# Tuning a minibinder against a YecA family protein

The starting design is a 67-residue helical minibinder with no reliably predicted position on its target, a YecA family protein from Burkholderiales. Every structure and binding outcome described here is computed rather than measured.

Target sequence: MASSFRPRSGGTRAVPPVSTPKPSDSAPLDEREIDALQDALDRVPAPLEPLDVSMIDGFLCGVLLQPQPVPEARWLPHITDADGRALPASFNASEVHELVRRRHAELNQAIAERDWFDPWVFEMHDEEGDEEDEASTGPDAVYPWVAGFATAQEFFPELMRFDAKVLTAPLALLYRHLDPDDLEDADELLVEIESLEPPVELADAVEELVRATLLLADISRPLRSAAPANPPRGHRPMRQR

Starting design: SSAIYEELRRQILADLAASPGASPRRQQLLGMFQERIEFIEEFIEDPEQREAALAQLQRGYRDFRRR

Backbone model:
Amino acid sequence: MASSFRPRSGGTRAVPPVSTPKPSDSAPLDEREIDALQDALDRVPAPLEPLDVSMIDGFLCGVLLQPQPVPEARWLPHITDADGRALPASFNASEVHELVRRRHAELNQAIAERDWFDPWVFEMHDEEGDEEDEASTGPDAVYPWVAGFATAQEFFPELMRFDAKVLTAPLALLYRHLDPDDLEDADELLVEIESLEPPVELADAVEELVRATLLLADISRPLRSAAPANPPRGHRPMRQR
Amino acid sequence: SSAIYEELRRQILADLAASPGASPRRQQLLGMFQERIEFIEEFIEDPEQREAALAQLQRGYRDFRRR
Repeated sequence: MASSFRPRSGGTRAVPPVSTPKPSDSAPLDEREIDALQDALDRVPAPLEPLDVSMIDGFLCGVLLQPQPVPEARWLPHITDADGRALPASFNASEVHELVRRRHAELNQAIAERDWFDPWVFEMHDEEGDEEDEASTGPDAVYPWVAGFATAQEFFPELMRFDAKVLTAPLALLYRHLDPDDLEDADELLVEIESLEPPVELADAVEELVRATLLLADISRPLRSAAPANPPRGHRPMRQR
Repeated sequence: SSAIYEELRRQILADLAASPGASPRRQQLLGMFQERIEFIEEFIEDPEQREAALAQLQRGYRDFRRR
């Protein structure tokens, strides 16, 4: 099917000056867009249990680290319900899906290039005065991100099928933040966690999320040595007699 | 150990030794490159996968050094 369409500004108004347009998915979400995403998730009706934005971020990294690409249709339902149950037909998920797809694309590019990315981690201020909730402040504020990552492994288990010998070190940087009782058959992992120095401040824990993700990418998303399928080369014919 | 690993390790160590004048973010990224080459060399057992990972890291390191 040939579909030919030419955007025309019509013959009445001159075309505006050339701008440098970027595709809508080329920029990171700003704080307003992250807030809009959380607000939309808060409108997901019971009994569904949507991920919060920090859990979404860890979940997306967990999905992107699978050795075979996980189709969007397989992971997207988990955004609006941790177990992947369907949304009611009356719920308009288009804003949620658009914003999540942009973050997925951003994270995919960073992971593919082994470049730094900024995890969505947020400190919660308790009504304290007398004590702090460790999951709310300091290094433990990364817990929702790690919980989202672990959720991805529950539903997409192929990463966890790699040899424990190669997985243990990077997983320990993440799973140190989970309840040890939630770590199944994890004797080697628990030993590794105990050997690590605890992060001193939140920034150290956030750095460890990025480090672990990039180490896992070296295991599950290595660059293959295959040549490009069709390298674009203008061949200049030999000039000879 | 491969020739890519040995050369890359040498370059990273030299850059780390020179890094006190670099920004905190750049020092952090240098440390991450060091951690990654050692992880790849020690834990990726498949030689073809290991060589591909080292080649990718070498390209990424070359781009990092230009920035």

Each design makes one mutation in the current lead, meaning the best binder so far, and is compared with that lead.

## Q56H

The binder's Gln56 lies in helix 3 and has no dependable contacts, since the starting design has no settled position. Is complex formation favoured or disfavoured by Q56H?

It is predicted to be strongly favoured, and this design becomes the current lead. His56 hydrogen-bonds to the backbone of the target's Glu113 and packs against Glu113, Arg114 and Leu223. Histidine combines a flat ring with polar nitrogens, which probably lets it anchor the binder through both packing and hydrogen bonding.

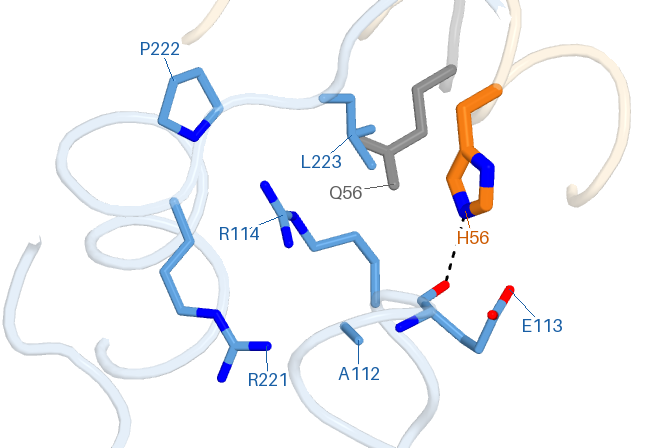
Q56H is shown near the target's Glu113, Arg114 and Leu223, with the old side chain gray, the new one orange and target residues blue. In every panel, a dashed line is a polar contact in that particular model; only those that persist from model to model count as bonds in the text.

## A52I

The binder's Ala52, also in helix 3, rests against Leu223 and Arg224 in a target loop. Does A52I impair binding?

Yes, predicted binding is impaired, so Ala52 stays. Ile52 touches only Leu223, the binder shifts, and its His56 loses the hydrogen bond to the target's Glu113. The branched side chain seems too bulky for so close an approach.

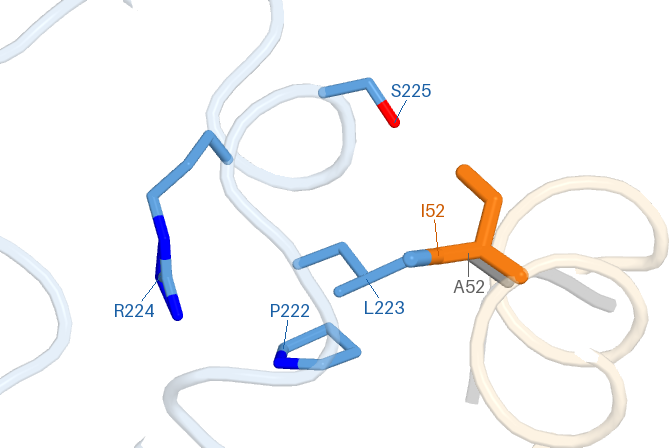
A52I is shown beside target residues Pro222 to Ser225.

## A52F

Here the same binder alanine, lying against the target's Leu223 and Arg224, becomes phenylalanine. Is A52F an upgrade?

No, it is predicted to be a severe downgrade and is dropped. The binder no longer has a reliable placement. As with isoleucine, the likely trouble is size, with a rigid ring replacing a methyl group.

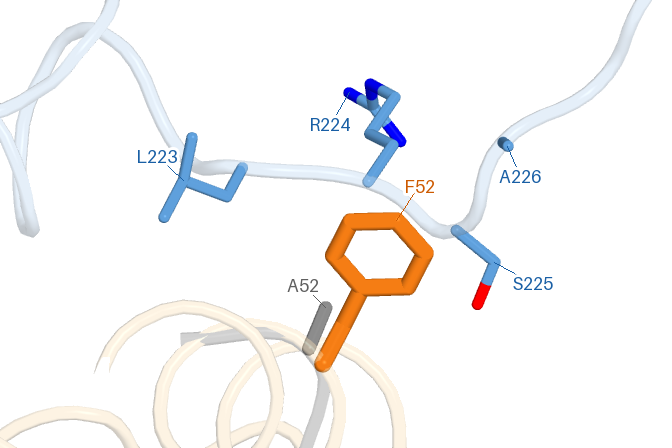
A52F is laid onto the earlier design's pose beside target residues Leu223 to Ala226.

## F39M

In binder helix 2, Phe39 packs against a hydrophobic patch formed by the target's Pro170, Leu215 and Ile219. How should F39M rank against the current lead?

The two are about level in predicted binding, and Phe39 is retained. The binder sits differently, with Met39 making no consistent target contact. The tie therefore does not show that methionine can fill the same patch, and the contacts leave it unexplained.

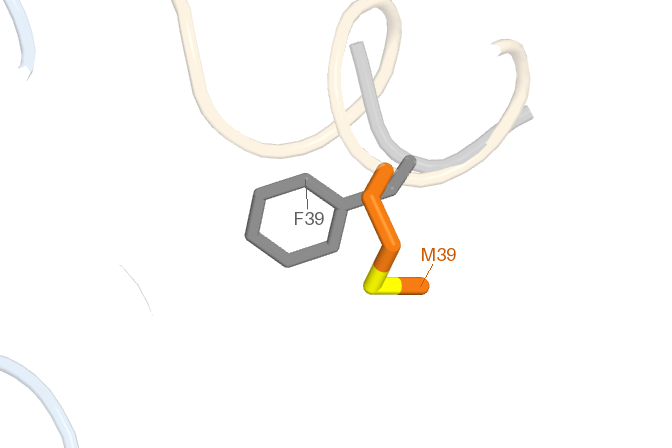
F39M is shown with the old binder laid onto the new pose and no target residue near enough to draw.

## G60Q

Gly60, one turn beyond His56 in binder helix 3, has no lasting contact with the target. Should G60Q be a priority when choosing binders to make?

Yes, predicted binding rises sharply, and this design becomes the current lead. Gln60 hydrogen-bonds to the target's Asp115 and to the backbone of Glu113 and Arg114, and it packs against Arg114. Its amide can both donate and accept hydrogen bonds, which likely suits this polar stretch where a helix gives way to a loop.

The gain comes despite a shift that separates binder Arg25 from target Trp116. Binder Arg36 also loses its packing with target Arg114 and its salt bridge to Asp218.

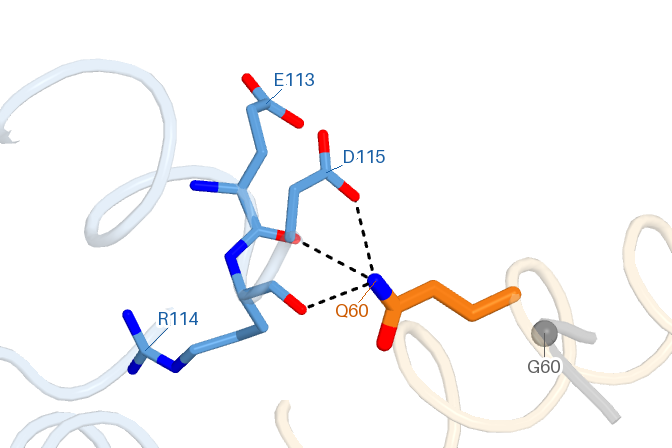
G60Q is shown with the target's Glu113, Arg114 and Asp115.

## Q28I

Gln28, in binder helix 2, packs against the target's Glu207 and hydrogen-bonds to it. Is complex formation favoured or disfavoured by Q28I?

The prediction disfavours it, and the lead keeps Gln28. Ile28 still touches Glu207 but cannot form the hydrogen bond. Placing hydrocarbon beside a carboxylate probably costs more than is gained from renewed packing between binder Arg36 and target Arg114.

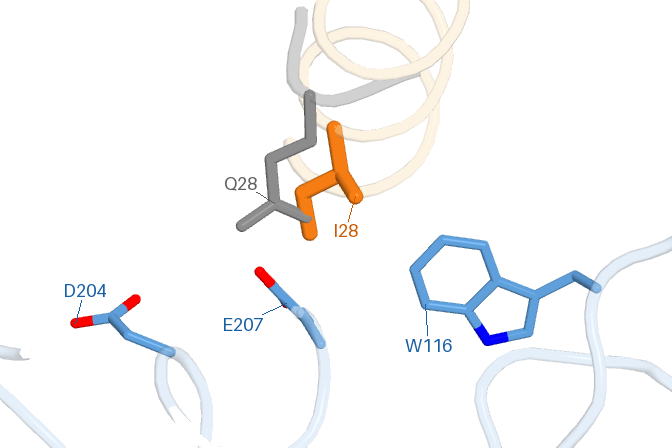
Q28I is shown near the target's Trp116, Asp204 and Glu207.

## A52K

In the current lead, binder Ala52 lies against the target's Leu223, Arg224 and Ser225. Does A52K impair binding?

Yes, modelled binding is badly impaired, and the mutation is set aside. Lys52 touches Arg224 and Ser225 but not Leu223. The binder shifts, and its Ile44 parts from the target's Ile219. A positive charge beside arginine may add to the cost, but bulk is the explanation that fits isoleucine, phenylalanine and lysine alike.

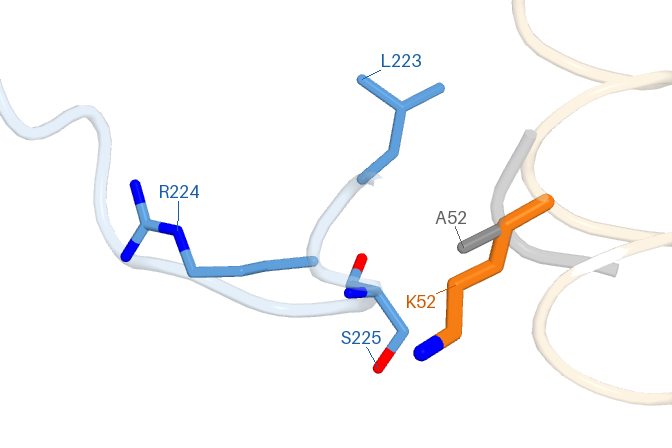
A52K is shown beside the target's Leu223, Arg224 and Ser225.

## H56F

The binder's His56 hydrogen-bonds to the target's Glu113 backbone and packs against Glu113, Arg114 and Leu223. Is H56F an upgrade?

No, it is a large predicted downgrade, so His56 remains. Phe56 packs against the same residues but cannot make the hydrogen bond. The binder shifts, and its Gln60 loses the bond to target Asp115. Since both polar glutamine and aromatic phenylalanine fare much worse, this site appears to need a ring that can also hydrogen-bond.

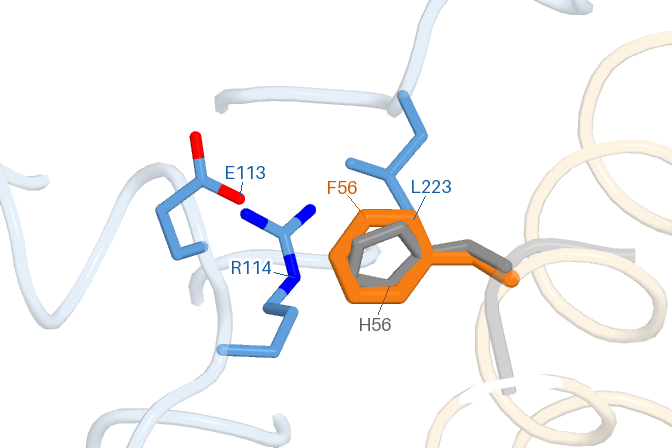
H56F is shown with the target's Glu113, Arg114 and Leu223.

## F43W

Phe43, at the end of binder helix 2, leans on the target's Lys165 and Val166. How should F43W rank against the current lead?

It ranks below the lead in predicted binding and is not kept. Trp43 touches the same residues, while binder Arg36 regains its salt bridge to target Asp218. These contacts do not explain the decline, though the larger ring may fit awkwardly.

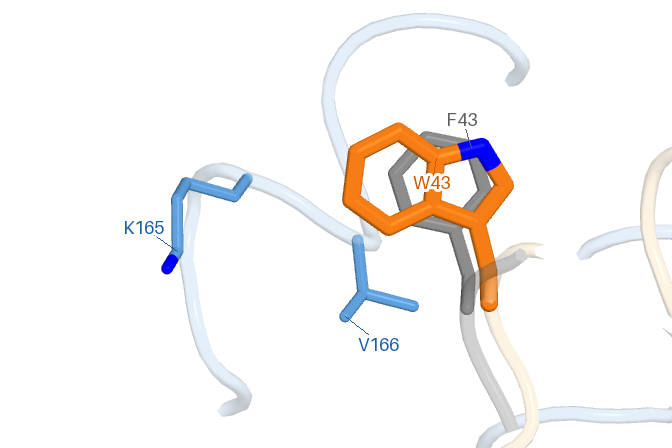
F43W is shown against the target's Lys165 and Val166.

## R36D

The binder's Arg36, in helix 2, sits close to the target's Arg114, which is also positively charged. Should R36D be a priority?

No, predicted binding falls steeply, and Arg36 stays. With Asp36 the binder has no dependable placement, even though the mutation removes an apparent repulsion. One possible reason is the target's Asp218, which pairs with Arg36 in some other designs and would repel an aspartate.

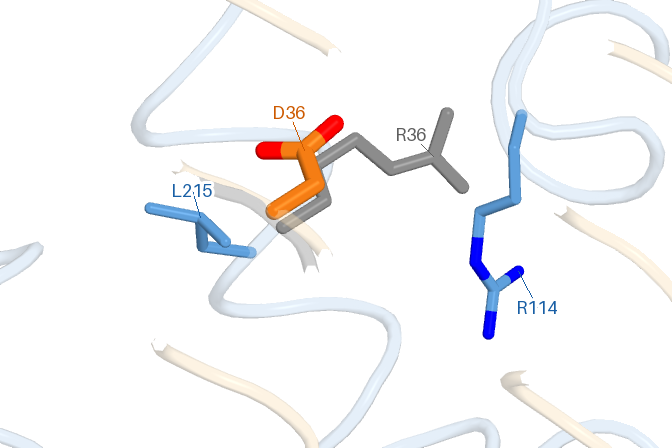
R36D is shown near the target's Arg114 and Leu215.

## A53S

Ala53, in binder helix 3, only grazes the target's Asp218 and Leu223. Is complex formation favoured or disfavoured by A53S?

It is disfavoured in the prediction, and the lead is unchanged. Ser53 brushes the same residues just as lightly, so the contacts offer no clear cause. Serine's weaker preference for helices may contribute.

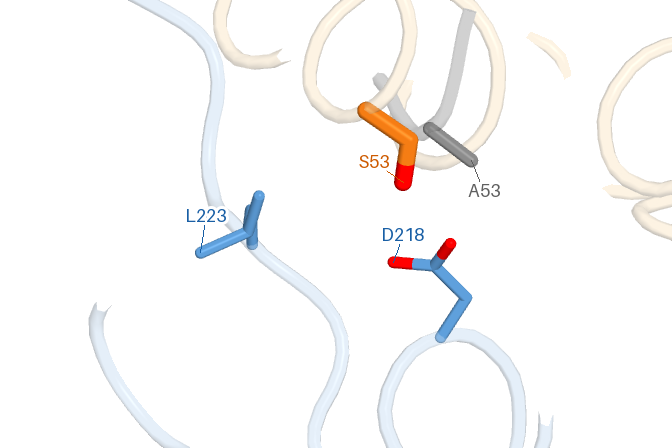
A53S is shown near the target's Asp218 and Leu223.

## I44P

Ile44, in the loop between binder helices 2 and 3, packs against the target's Asp218 and Ile219. Does I44P impair binding?

Yes, binding is predicted to suffer greatly, so Ile44 is retained. No trustworthy placement emerges for this design. Proline restricts the backbone and lacks an amide hydrogen, so it may distort the turn that positions both helices.

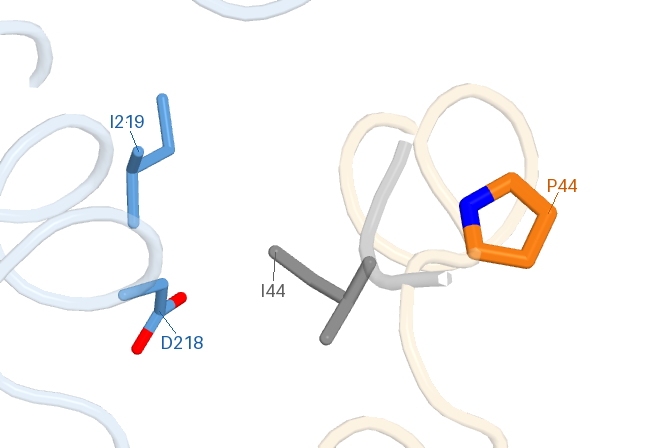
I44P is shown beside the target's Asp218 and Ile219.

## M32F

Met32, in binder helix 2, packs against the target's Trp116 and Arg211. Is M32F an upgrade?

Yes, it is a large predicted upgrade, and this design becomes the current lead. Phe32 keeps those partners and also reaches the target's Leu214 and Leu215. A broad, rigid ring probably fills this largely hydrophobic site better than flexible methionine does.

Elsewhere, binder Leu29 now packs against target Trp116, and binder Arg36 is no longer close to the like charge of target Arg114. Binder Ile44 loses its contact with target Ile219.

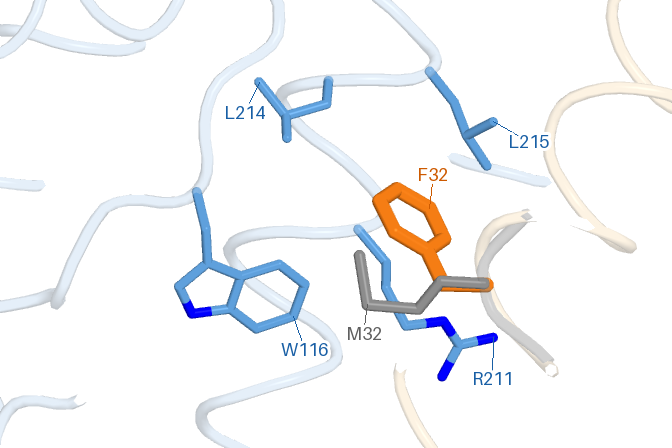
M32F is shown among the target's Trp116, Arg211, Leu214 and Leu215.

## F43Q

The binder's Phe43 still rests on the target's Lys165 and Val166. How should F43Q rank against the current lead?

It comes out roughly level in predicted binding, and the lead keeps Phe43. Gln43 touches Val166 but no longer Lys165. Taken with the tryptophan result, this suggests that the position needs no aromatic ring and gains nothing from extra bulk.

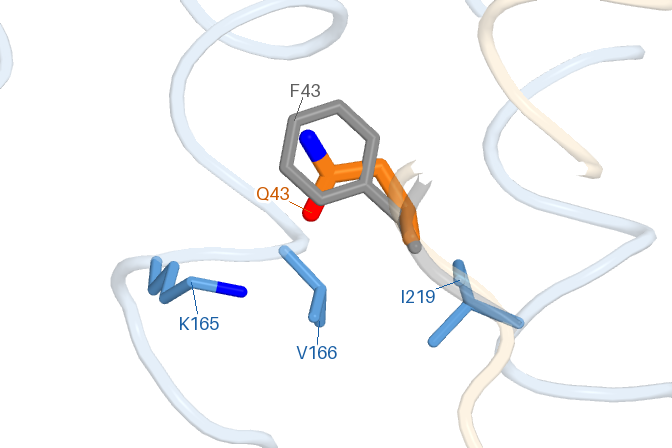
F43Q is shown near the target's Lys165, Val166 and Ile219.

## L29V

Leu29, in binder helix 2, packs against the target's Trp116. Should L29V be a priority?

There is no particular reason to choose it, as predicted binding is about the same, and Leu29 stays. The shorter Val29 makes no consistent target contact. Leucine's contribution is probably small, perhaps because binder Phe32 already packs against that tryptophan.

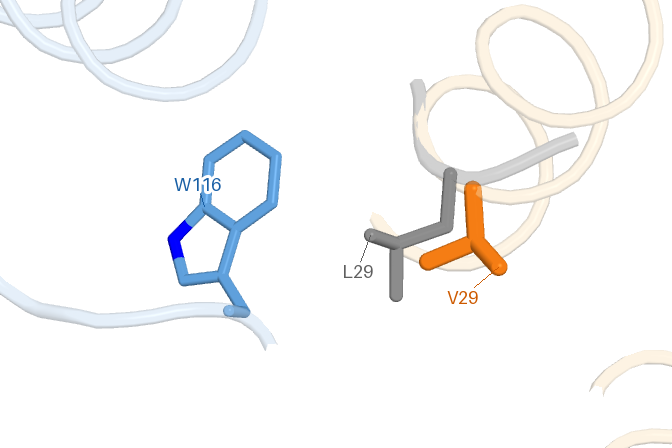
L29V is shown beside the target's Trp116.

## F39S

The binder's Phe39 covers the target's Pro170, Leu215 and Ile219. Is complex formation favoured or disfavoured by F39S?

It is predicted to be disfavoured, so Phe39 remains. Ser39 makes only a glancing contact with Leu215. Binder Arg36 regains its salt bridge to target Asp218 but also comes close to Arg114 again. A small polar side chain likely leaves the hydrophobic patch uncovered. Methionine also loses these contacts without a similar penalty, but it does so in a different binding arrangement.

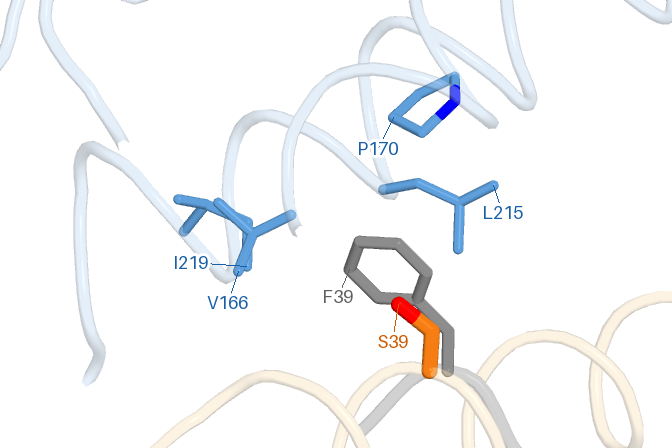
F39S is shown near the target's Val166, Pro170, Leu215 and Ile219.

## The resulting design

The best design carries Q56H, G60Q and M32F. It is predicted to bind far better than the starting design, with a confidently modelled interface.

Final sequence: SSAIYEELRRQILADLAASPGASPRRQQLLGFFQERIEFIEEFIEDPEQREAALAHLQRQYRDFRRR

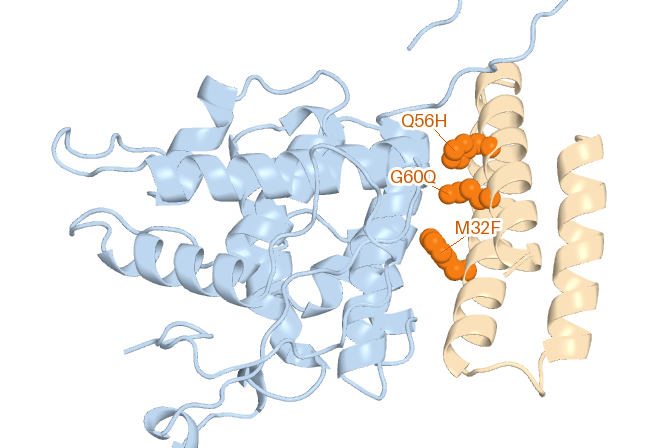
The whole final complex is shown with the target pale blue, the binder pale orange and the side chains that differ from the start as orange spheres.

## What this target wants from a binder

On binder helix 3, the predictions favour precise polar contacts. Position 56 suits histidine, which both packs and hydrogen-bonds to the target's Glu113 backbone. Position 60 suits glutamine, whose amide reaches the target's Glu113, Arg114 and Asp115.

On helix 2, they favour an aromatic ring at position 32, against the target's Trp116, Arg211, Leu214 and Leu215. They also favour a sizeable hydrophobic side chain at 39, where phenylalanine covers the target's Pro170, Leu215 and Ile219, and a hydrogen-bonding one at 28, facing target Glu207. Binder Glu35 forms a salt bridge with target Arg211 in the final model, though no mutation tests its worth. Binder positions 29 and 43 are more forgiving, accepting valine and glutamine respectively.

The predictions argue most strongly against bulk at binder position 52, where alanine sits close to the target's Leu223 loop, and against phenylalanine at 56, aspartate at 36 and proline at 44. They also disfavour isoleucine at 28, tryptophan at 43 and serine at 39 or 53.